# Minibinder design against an archaeal NIP7 pre-PUA domain protein

Target, an archaeal 60S ribosome subunit biogenesis protein NIP7 pre-PUA domain-containing protein (possibly one domain of it): MMEGRFLNAKEKKPIYSALENQFGVLQKFDSALWMNAKKRVYLVNNDIAEFPIGQIRVDSFGLYIGEFLDPAFRPSVEGSQFISHLATKNILDLTEEQVRLYFQGDAFQIDQSLRGLFLLRSGDDIIGCAAAKDGMLINFHPKTRRIQHFHD

Starting binder, 71 residues: ELSLYEQLKKEGFKNVKKEFLKKPKEEQKKLTKEAFKEMAEAVKKGEISMSDPEVFNIFQQVQFLGILASQ

The two are predicted to dock like this:
Amino acid sequence: MMEGRFLNAKEKKPIYSALENQFGVLQKFDSALWMNAKKRVYLVNNDIAEFPIGQIRVDSFGLYIGEFLDPAFRPSVEGSQFISHLATKNILDLTEEQVRLYFQGDAFQIDQSLRGLFLLRSGDDIIGCAAAKDGMLINFHPKTRRIQHFHD
Amino acid sequence: ELSLYEQLKKEGFKNVKKEFLKKPKEEQKKLTKEAFKEMAEAVKKGEISMSDPEVFNIFQQVQFLGILASQ
Repeated sequence: MMEGRFLNAKEKKPIYSALENQFGVLQKFDSALWMNAKKRVYLVNNDIAEFPIGQIRVDSFGLYIGEFLDPAFRPSVEGSQFISHLATKNILDLTEEQVRLYFQGDAFQIDQSLRGLFLLRSGDDIIGCAAAKDGMLINFHPKTRRIQHFHD
Repeated sequence: ELSLYEQLKKEGFKNVKKEFLKKPKEEQKKLTKEAFKEMAEAVKKGEISMSDPEVFNIFQQVQFLGILASQ
């Protein structure tokens, strides 16, 4: 069973600082933050405090928004989409081919001047986050976690 | 009038989310609070169970909509 805790104001501060430094996100969340031992961070609605949750784990129902890799925050796909309307920098527009490579979990070449974490945009949509280093966009989607391939 | 819980059960998440997001933030917050209260009462009475995957899935969806309402 993976242990975790709700974060107090002091513990939230470095996460907000990372979001500001990386993406220009200035707005604080009006939801509780819960972090597990693997540094995965979840949003939890404040209204569940009186719900008879029993032994159900927070990481089974909380909104997973990313990993805190002090001093960086690496948003999940859901976290990237959640913060997208607040982000003002480090947004990278992908070509159609780059989008395909991203969803396959493949790295690809990019402008060598780009460094750090980027929110990835396809058209009008934010589809995830990746790291830019040494002229490569490093995808943290493993190949075995492809989004989906549906025919219906 | 169907509650948010019943709408999610009947119409599915995608459609309910679209209509939910059209509402003012204060109404979004009210609807999620009411849905949590309705579900909590039903769980306490044994009418539904958090062990039921469908019930748990709807709980997660209400939780998510409430987070959006608080944004």

The site is a mostly nonpolar patch formed by the target's Leu43, Val44, Ile48, Phe51, Ile53, Ile56, Phe61, Leu63 and Phe82. Its polar border includes Asp30, Ser31, Asn45, Asn46, Asp47 and Glu50. The binder lays helix 3 against the target's Asp47 to Pro52 stretch and helix 4 across the rest.

All structures and effects here come from prediction and scoring, and none is confirmed by experiment. Each variant is made from, and compared with, the best design so far, called the baseline. Changes always refer to binder residues.

## Helix 4 across the patch

Phe59Met with Ser70Ala is computed to be unfavorable. In helix 4, Phe59 lies against the target's Ile48, Phe51, Ile53 and Phe61, whereas methionine keeps only Phe51. Position 70 touches the target's Asp30 as either serine or alanine, so losing the ring is the likelier cause, though the changes are not separated.

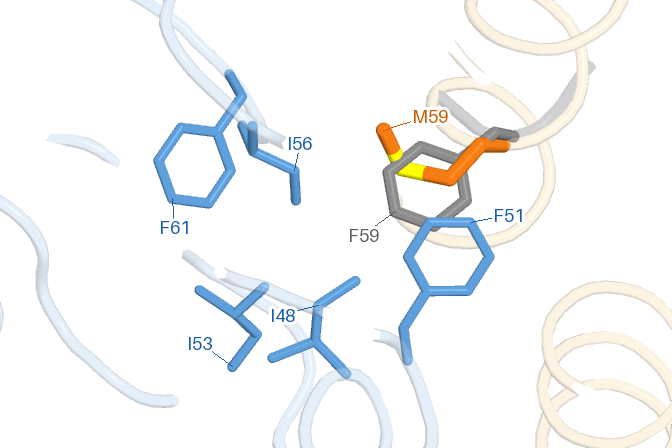
Phe59Met beside the target's Ile48, Phe51, Ile53 and Phe61, with the old side chain gray, the new one orange and target residues blue. Each close-up shows one of several predicted models, with close polar atoms joined by dashes; only those that persist from model to model count as bonds in the text.

Gln60Arg with Ser70Glu is superior by the score. Arg60 keeps the glutamine's contact with the target's Phe61 but gives up a hydrogen bond to the Ser60 backbone. Glu70 leaves the target's Asp30 and hydrogen bonds to Ser31, Asn45 and Asn46, despite the like charge of Asp47 nearby. Either change could be responsible, and both enter the baseline.

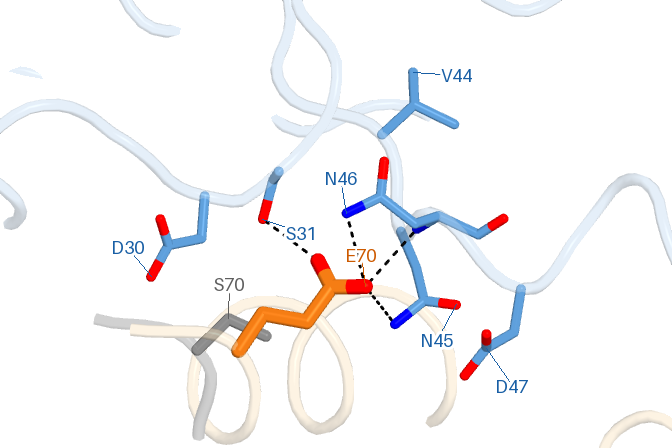
Ser70Glu with the target's Asp30, Ser31, Asn45, Asn46 and Asp47.

Arg60Gln with Ile67Phe is strongly unfavorable as computed, and the binder can no longer be placed reliably. In the baseline, Ile67 of helix 4 sits among the target's Ser31, Leu43, Val44, Asn45, Leu63 and Phe82. A ring may be too bulky there, but the removal of Arg60 could also contribute.

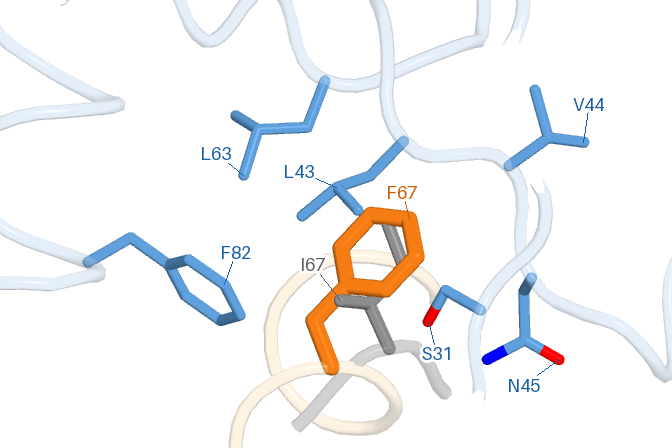
Ile67Phe with the target's Leu43, Val44, Asn45, Leu63 and Phe82.

Lys17Val with Arg60Gln is expected to reduce affinity sharply. The binder shifts, and position 17 in helix 2, previously without a lasting contact, meets the target's Phe51. Gln60 leaves the target's Phe61 to touch Gly62 and hydrogen bond to the Leu43 and Asn45 backbone. Binder Phe56 and Phe59 both lose the target's Ile56, so the new bonds seem to come at the expense of nonpolar packing.

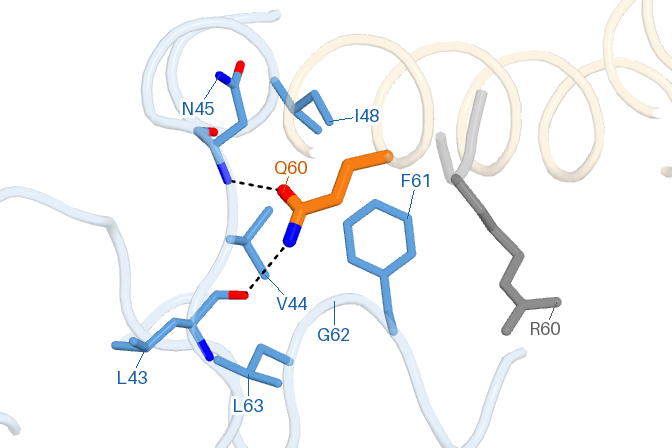
Arg60Gln with the target's Leu43, Asn45, Phe61 and Gly62.

Phe59Tyr with Arg60Gln is far inferior by the score. Tyr59 holds the target's Ile53 and Phe61 but loses Ile48 and Ile56, perhaps because a hydroxyl suits this oily surface poorly. Gln60 trades the target's Phe61 for a hydrogen bond to the Ser60 backbone. The repeated losses with Arg60Gln suggest that arginine matters, although a second change accompanies it each time.

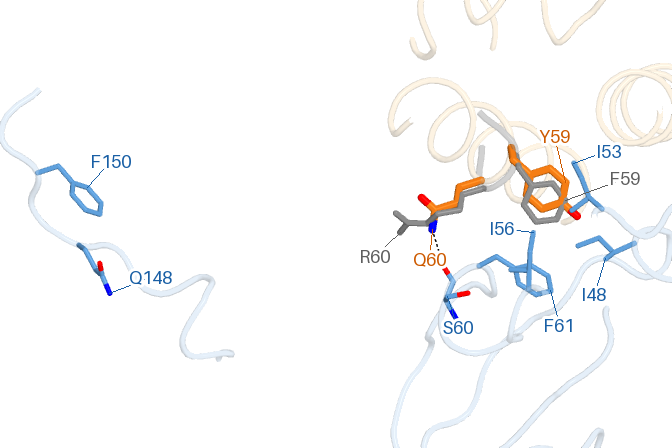
Phe59Tyr and Arg60Gln with the target's Ile48, Ile53, Ile56, Ser60 and Phe61.

## Around the target's Phe51 and Phe61

Ala40Glu leaves the score essentially unchanged and is not kept. This helix 3 position still rests on the target's Phe51 and now reaches Pro52, while a few contacts lapse elsewhere. It probably lies near enough to the rim for the carboxylate to stay in water.

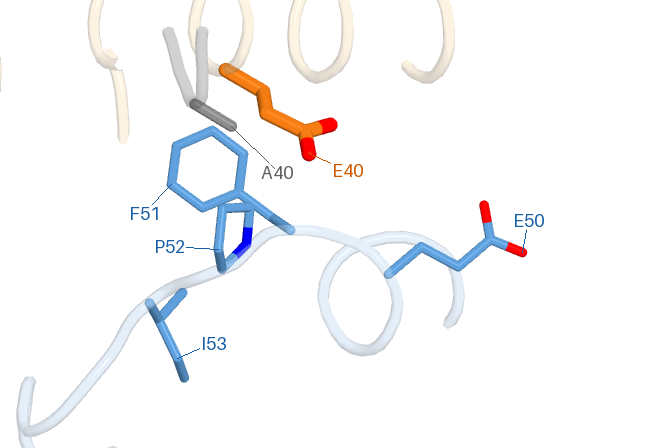
Ala40Glu with the target's Phe51 and Pro52.

Phe56Tyr is expected to reduce affinity. The helix 4 phenylalanine lies against the target's Ile56, Ser60 and Phe61. Tyrosine replaces that packing with hydrogen bonds to the side chain and backbone of the target's Ser60, which apparently do not repay the lost nonpolar contact.

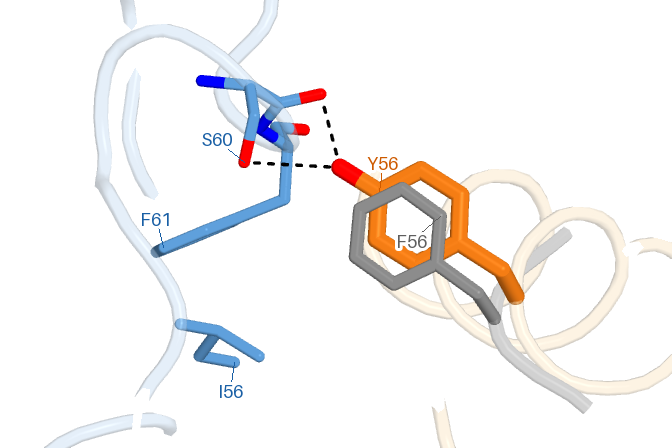
Phe56Tyr with the target's Ile56, Ser60 and Phe61.

Ile67Met is computed to be very unfavorable, with no dependable binding arrangement. As this is the only change, it shows that position 67 needs more than a hydrophobic side chain. The hollow lined by the target's Leu43, Val44, Leu63 and Phe82 may fit compact, branched isoleucine better than a longer, flexible chain.

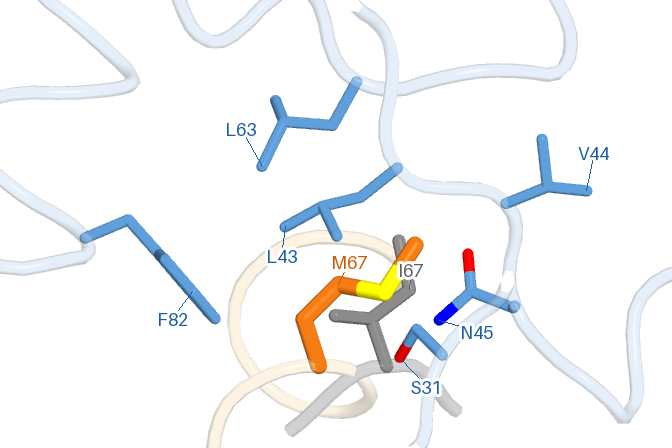
Ile67Met with the target's Leu43, Val44, Leu63 and Phe82.

Phe59Leu brings a large drop in predicted affinity. Leucine touches the target's Phe51 and Phe61 but misses Ile48, Ile53 and Ile56, all of which the baseline ring reaches. Together with the methionine and tyrosine variants, this suggests that the position needs a broad, flat and wholly nonpolar side chain.

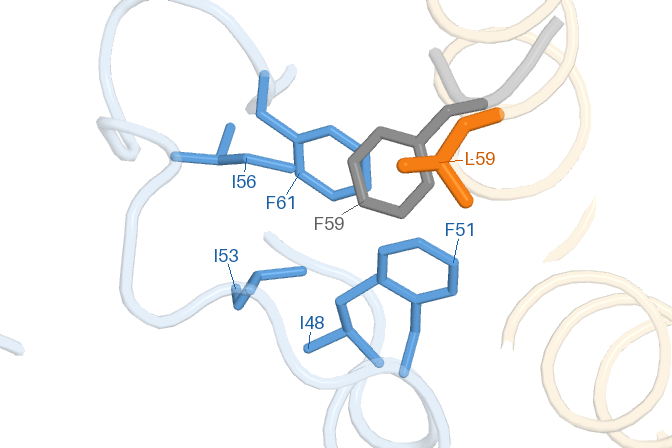
Phe59Leu with the target's Ile48, Phe51, Ile53, Ile56 and Phe61.

Ala40Gly with Val43Ile is inferior by the score. Both lie in helix 3. Ile43 settles on the target's Phe51, where valine only grazes Ile53, but Gly40 gives up most of alanine's contact with Phe51. Glycine also tends to weaken a helix, which may outweigh the added packing, though neither change is tested alone.

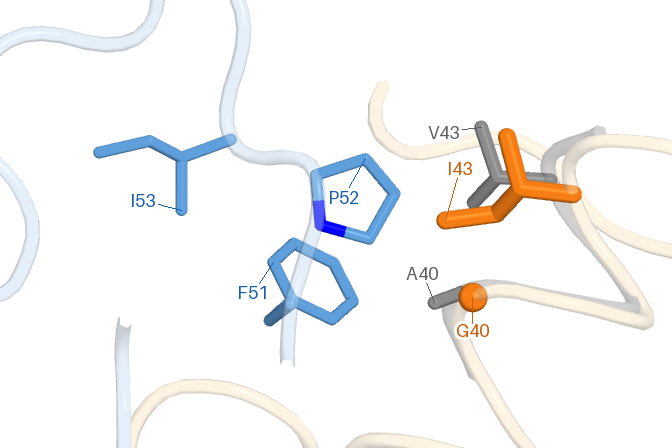
Ala40Gly and Val43Ile with the target's Phe51, Pro52 and Ile53.

## The polar border at Asn45 and Asp47

Phe13Met with Gly66Phe is computed to be highly unfavorable. Position 13 in helix 2 has no persistent target contact with either residue. Gly66 in helix 4 hydrogen bonds through its backbone to the target's Asn45, and phenylalanine substitutes side-chain packing for that bond. Binder Gln63 also loses its bond to the target's Phe61 backbone. The ring plausibly obstructs the helix's close approach, although an effect of Met13 on the fold cannot be excluded.

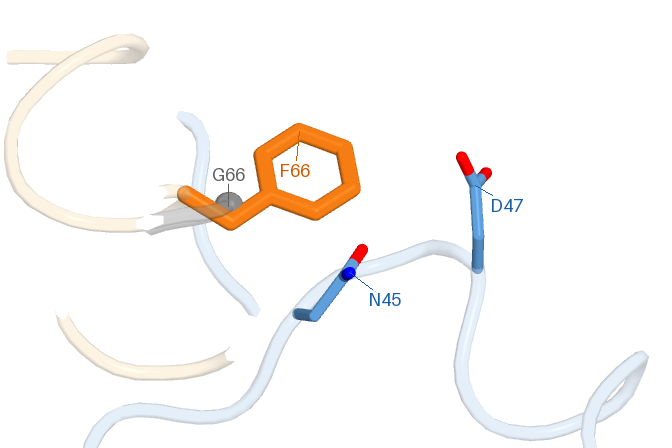
Gly66Phe with the target's Asn45 and Asp47.

Gln63Lys is expected to reduce affinity greatly, and the predicted placement becomes uncertain. Gln63, in the middle of helix 4, touches the target's Val44, Asn45 and Phe61 and hydrogen bonds to the backbone of the last two. Lysine would probably bury a positive charge in these largely nonpolar surroundings.

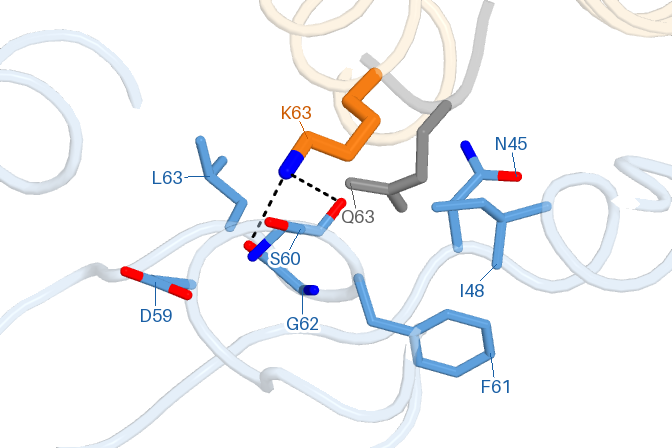
Gln63Lys with the target's Asn45, Ile48, Phe61 and Leu63.

Lys33Glu is unfavorable by computation. Lys33 in helix 3 rests on the target's Asp47 and Phe51. Glutamate loses Phe51 and puts a negative charge beside Asp47, making repulsion a reasonable explanation.

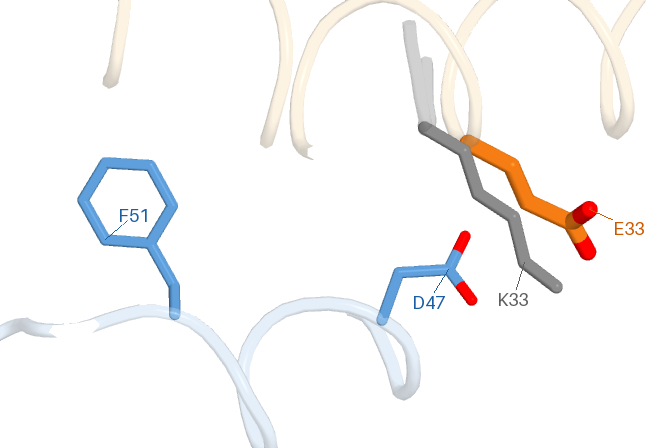
Lys33Glu with the target's Asp47 and Phe51.

Glu70Ala is computed to be about neutral, so the baseline keeps Glu70. Alanine returns to the target's Asp30, losing the hydrogen bonds to Ser31, Asn45 and Asn46 but also escaping the charge of Asp47. Those bonds seem to offer little net benefit, which points to Arg60 as the likelier source of the earlier paired gain.

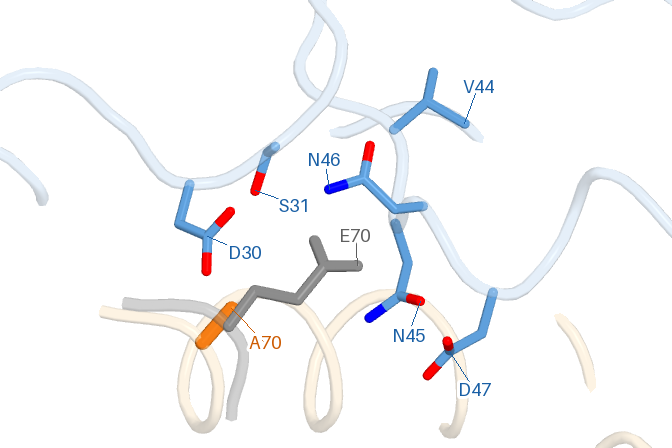
Glu70Ala with the target's Asp30, Ser31, Asn45, Asn46 and Asp47.

## Contacts near the target's Val44 and Ile48

Gln63Met is expected to enhance affinity and joins the baseline. Methionine forfeits both hydrogen bonds to the target backbone, yet keeps Val44, Asn45 and Phe61 and adds Ile48. Elsewhere, binder Lys33 forms a salt bridge with the target's Glu50, and binder Lys37 touches the same residue. Considered alongside the lysine result, position 63 appears to suit a long, uncharged side chain, with nonpolar packing worth more than the hydrogen bonds.

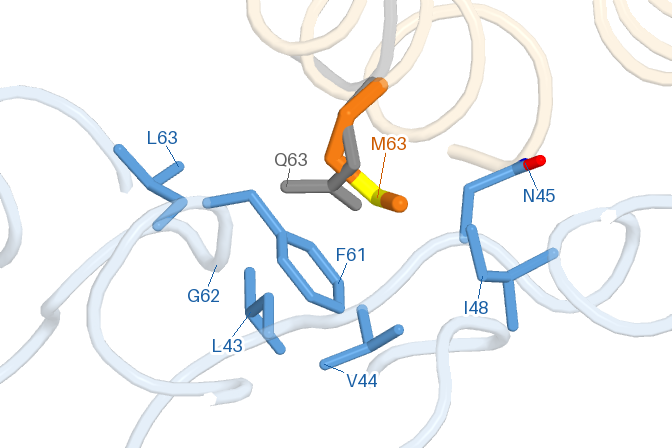
Gln63Met with the target's Val44, Asn45, Ile48 and Phe61.

Ile67Ala with Gln71Leu is inferior by the score. Alanine retains the target's Leu43 and Phe82 but loses Val44, Asn45 and Leu63. At the binder's C terminus, Leu71 keeps the target's Phe82, adds Leu86, and swaps a hydrogen bond to Ser31 for one from its backbone to Gln27. An underfilled hollow at position 67 may cost more than the tail gains.

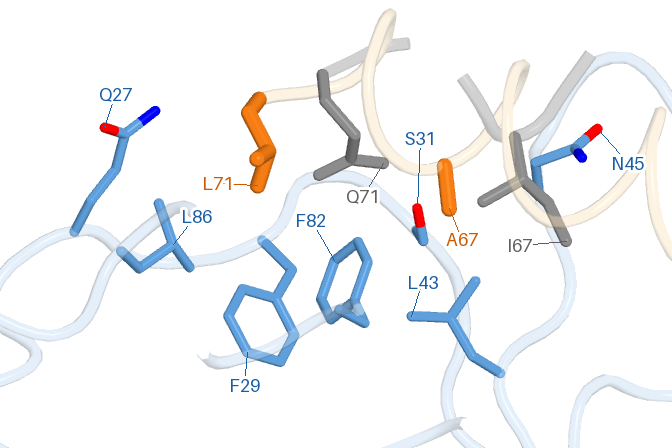
Ile67Ala and Gln71Leu with the target's Gln27, Ser31, Leu43, Asn45, Phe82 and Leu86.

Met50Trp with Ile67Pro is computed to be severely unfavorable and yields no trustworthy model of the complex. Met50, in the loop between helices 3 and 4, normally touches the target's Phe51 and Ile56, where tryptophan might crowd it. Proline removes the isoleucine's packing and is likely to distort helix 4. The share of each change is unknown.

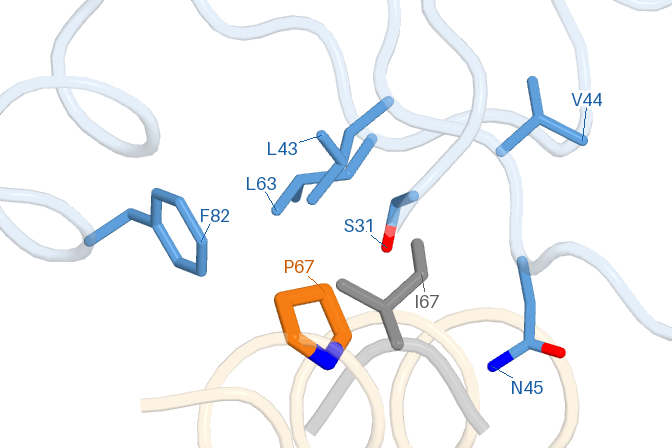
Ile67Pro with the target's Leu43, Val44, Asn45, Leu63 and Phe82.

Phe13Lys with Phe36Trp is superior by the score, and both changes are kept. Trp36 in helix 3 preserves the packing against the target's Asp47, Ile48 and Phe51 and adds a hydrogen bond to Asn45. An indole, with its nonpolar face and NH donor, suits this boundary between patch and border. Lys13 drops the contact that Phe13 makes with the target's Phe150 in the current baseline. Trp36 offers the more visible explanation, but the pair is not separated.

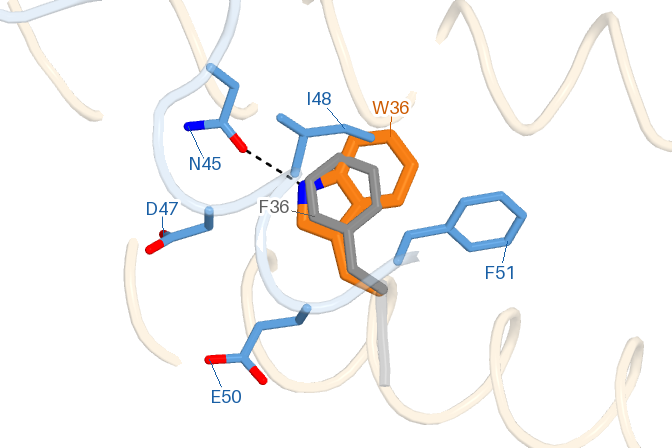
Phe36Trp with the target's Asn45, Asp47, Ile48 and Phe51.

## The resulting interface

The best design carries Phe13Lys, Phe36Trp, Gln60Arg, Gln63Met and Ser70Glu. It is far superior to the starting binder by the score, and its interface is predicted with confidence.

Final binder: ELSLYEQLKKEGKKNVKKEFLKKPKEEQKKLTKEAWKEMAEAVKKGEISMSDPEVFNIFRQVMFLGILAEQ

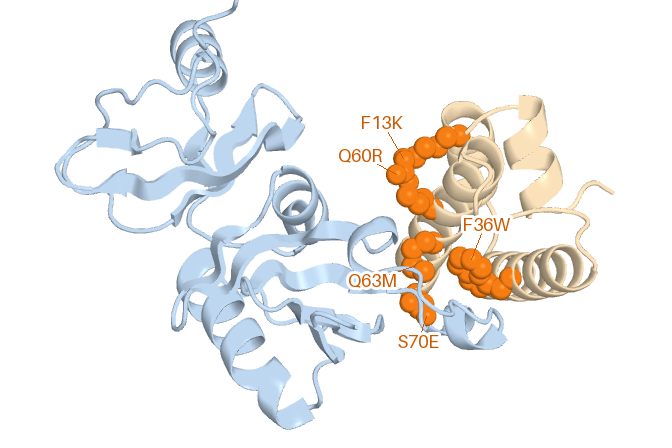
The whole final complex, with the target pale blue, the binder pale orange and side chains that differ from the start as orange spheres.

The predictions favor a closely fitted nonpolar face on binder helix 4. That means phenylalanine at 56 and 59 over the target's Ile48, Phe51, Ile56 and Phe61, methionine at 63 against Val44 and Ile48, and isoleucine at 67 among Leu43, Leu63 and Phe82. With less direct support, they favor arginine at binder position 60 against the target's Phe61, and glycine at 66 and tryptophan at 36 beside its Asn45. Binder position 33 does better as lysine than glutamate next to the target's Asp47 and Glu50, while positions 40 and 70 accept either alanine or glutamate.

The predictions argue against adding hydroxyls to the binder's aromatic rings at 56 and 59, shrinking 59, placing lysine at 63, or altering the shape of 67. Glycine at 40 and bulk at 66 are also suspect. On this patch, an added hydrogen bond looks worthwhile only when the nonpolar packing survives.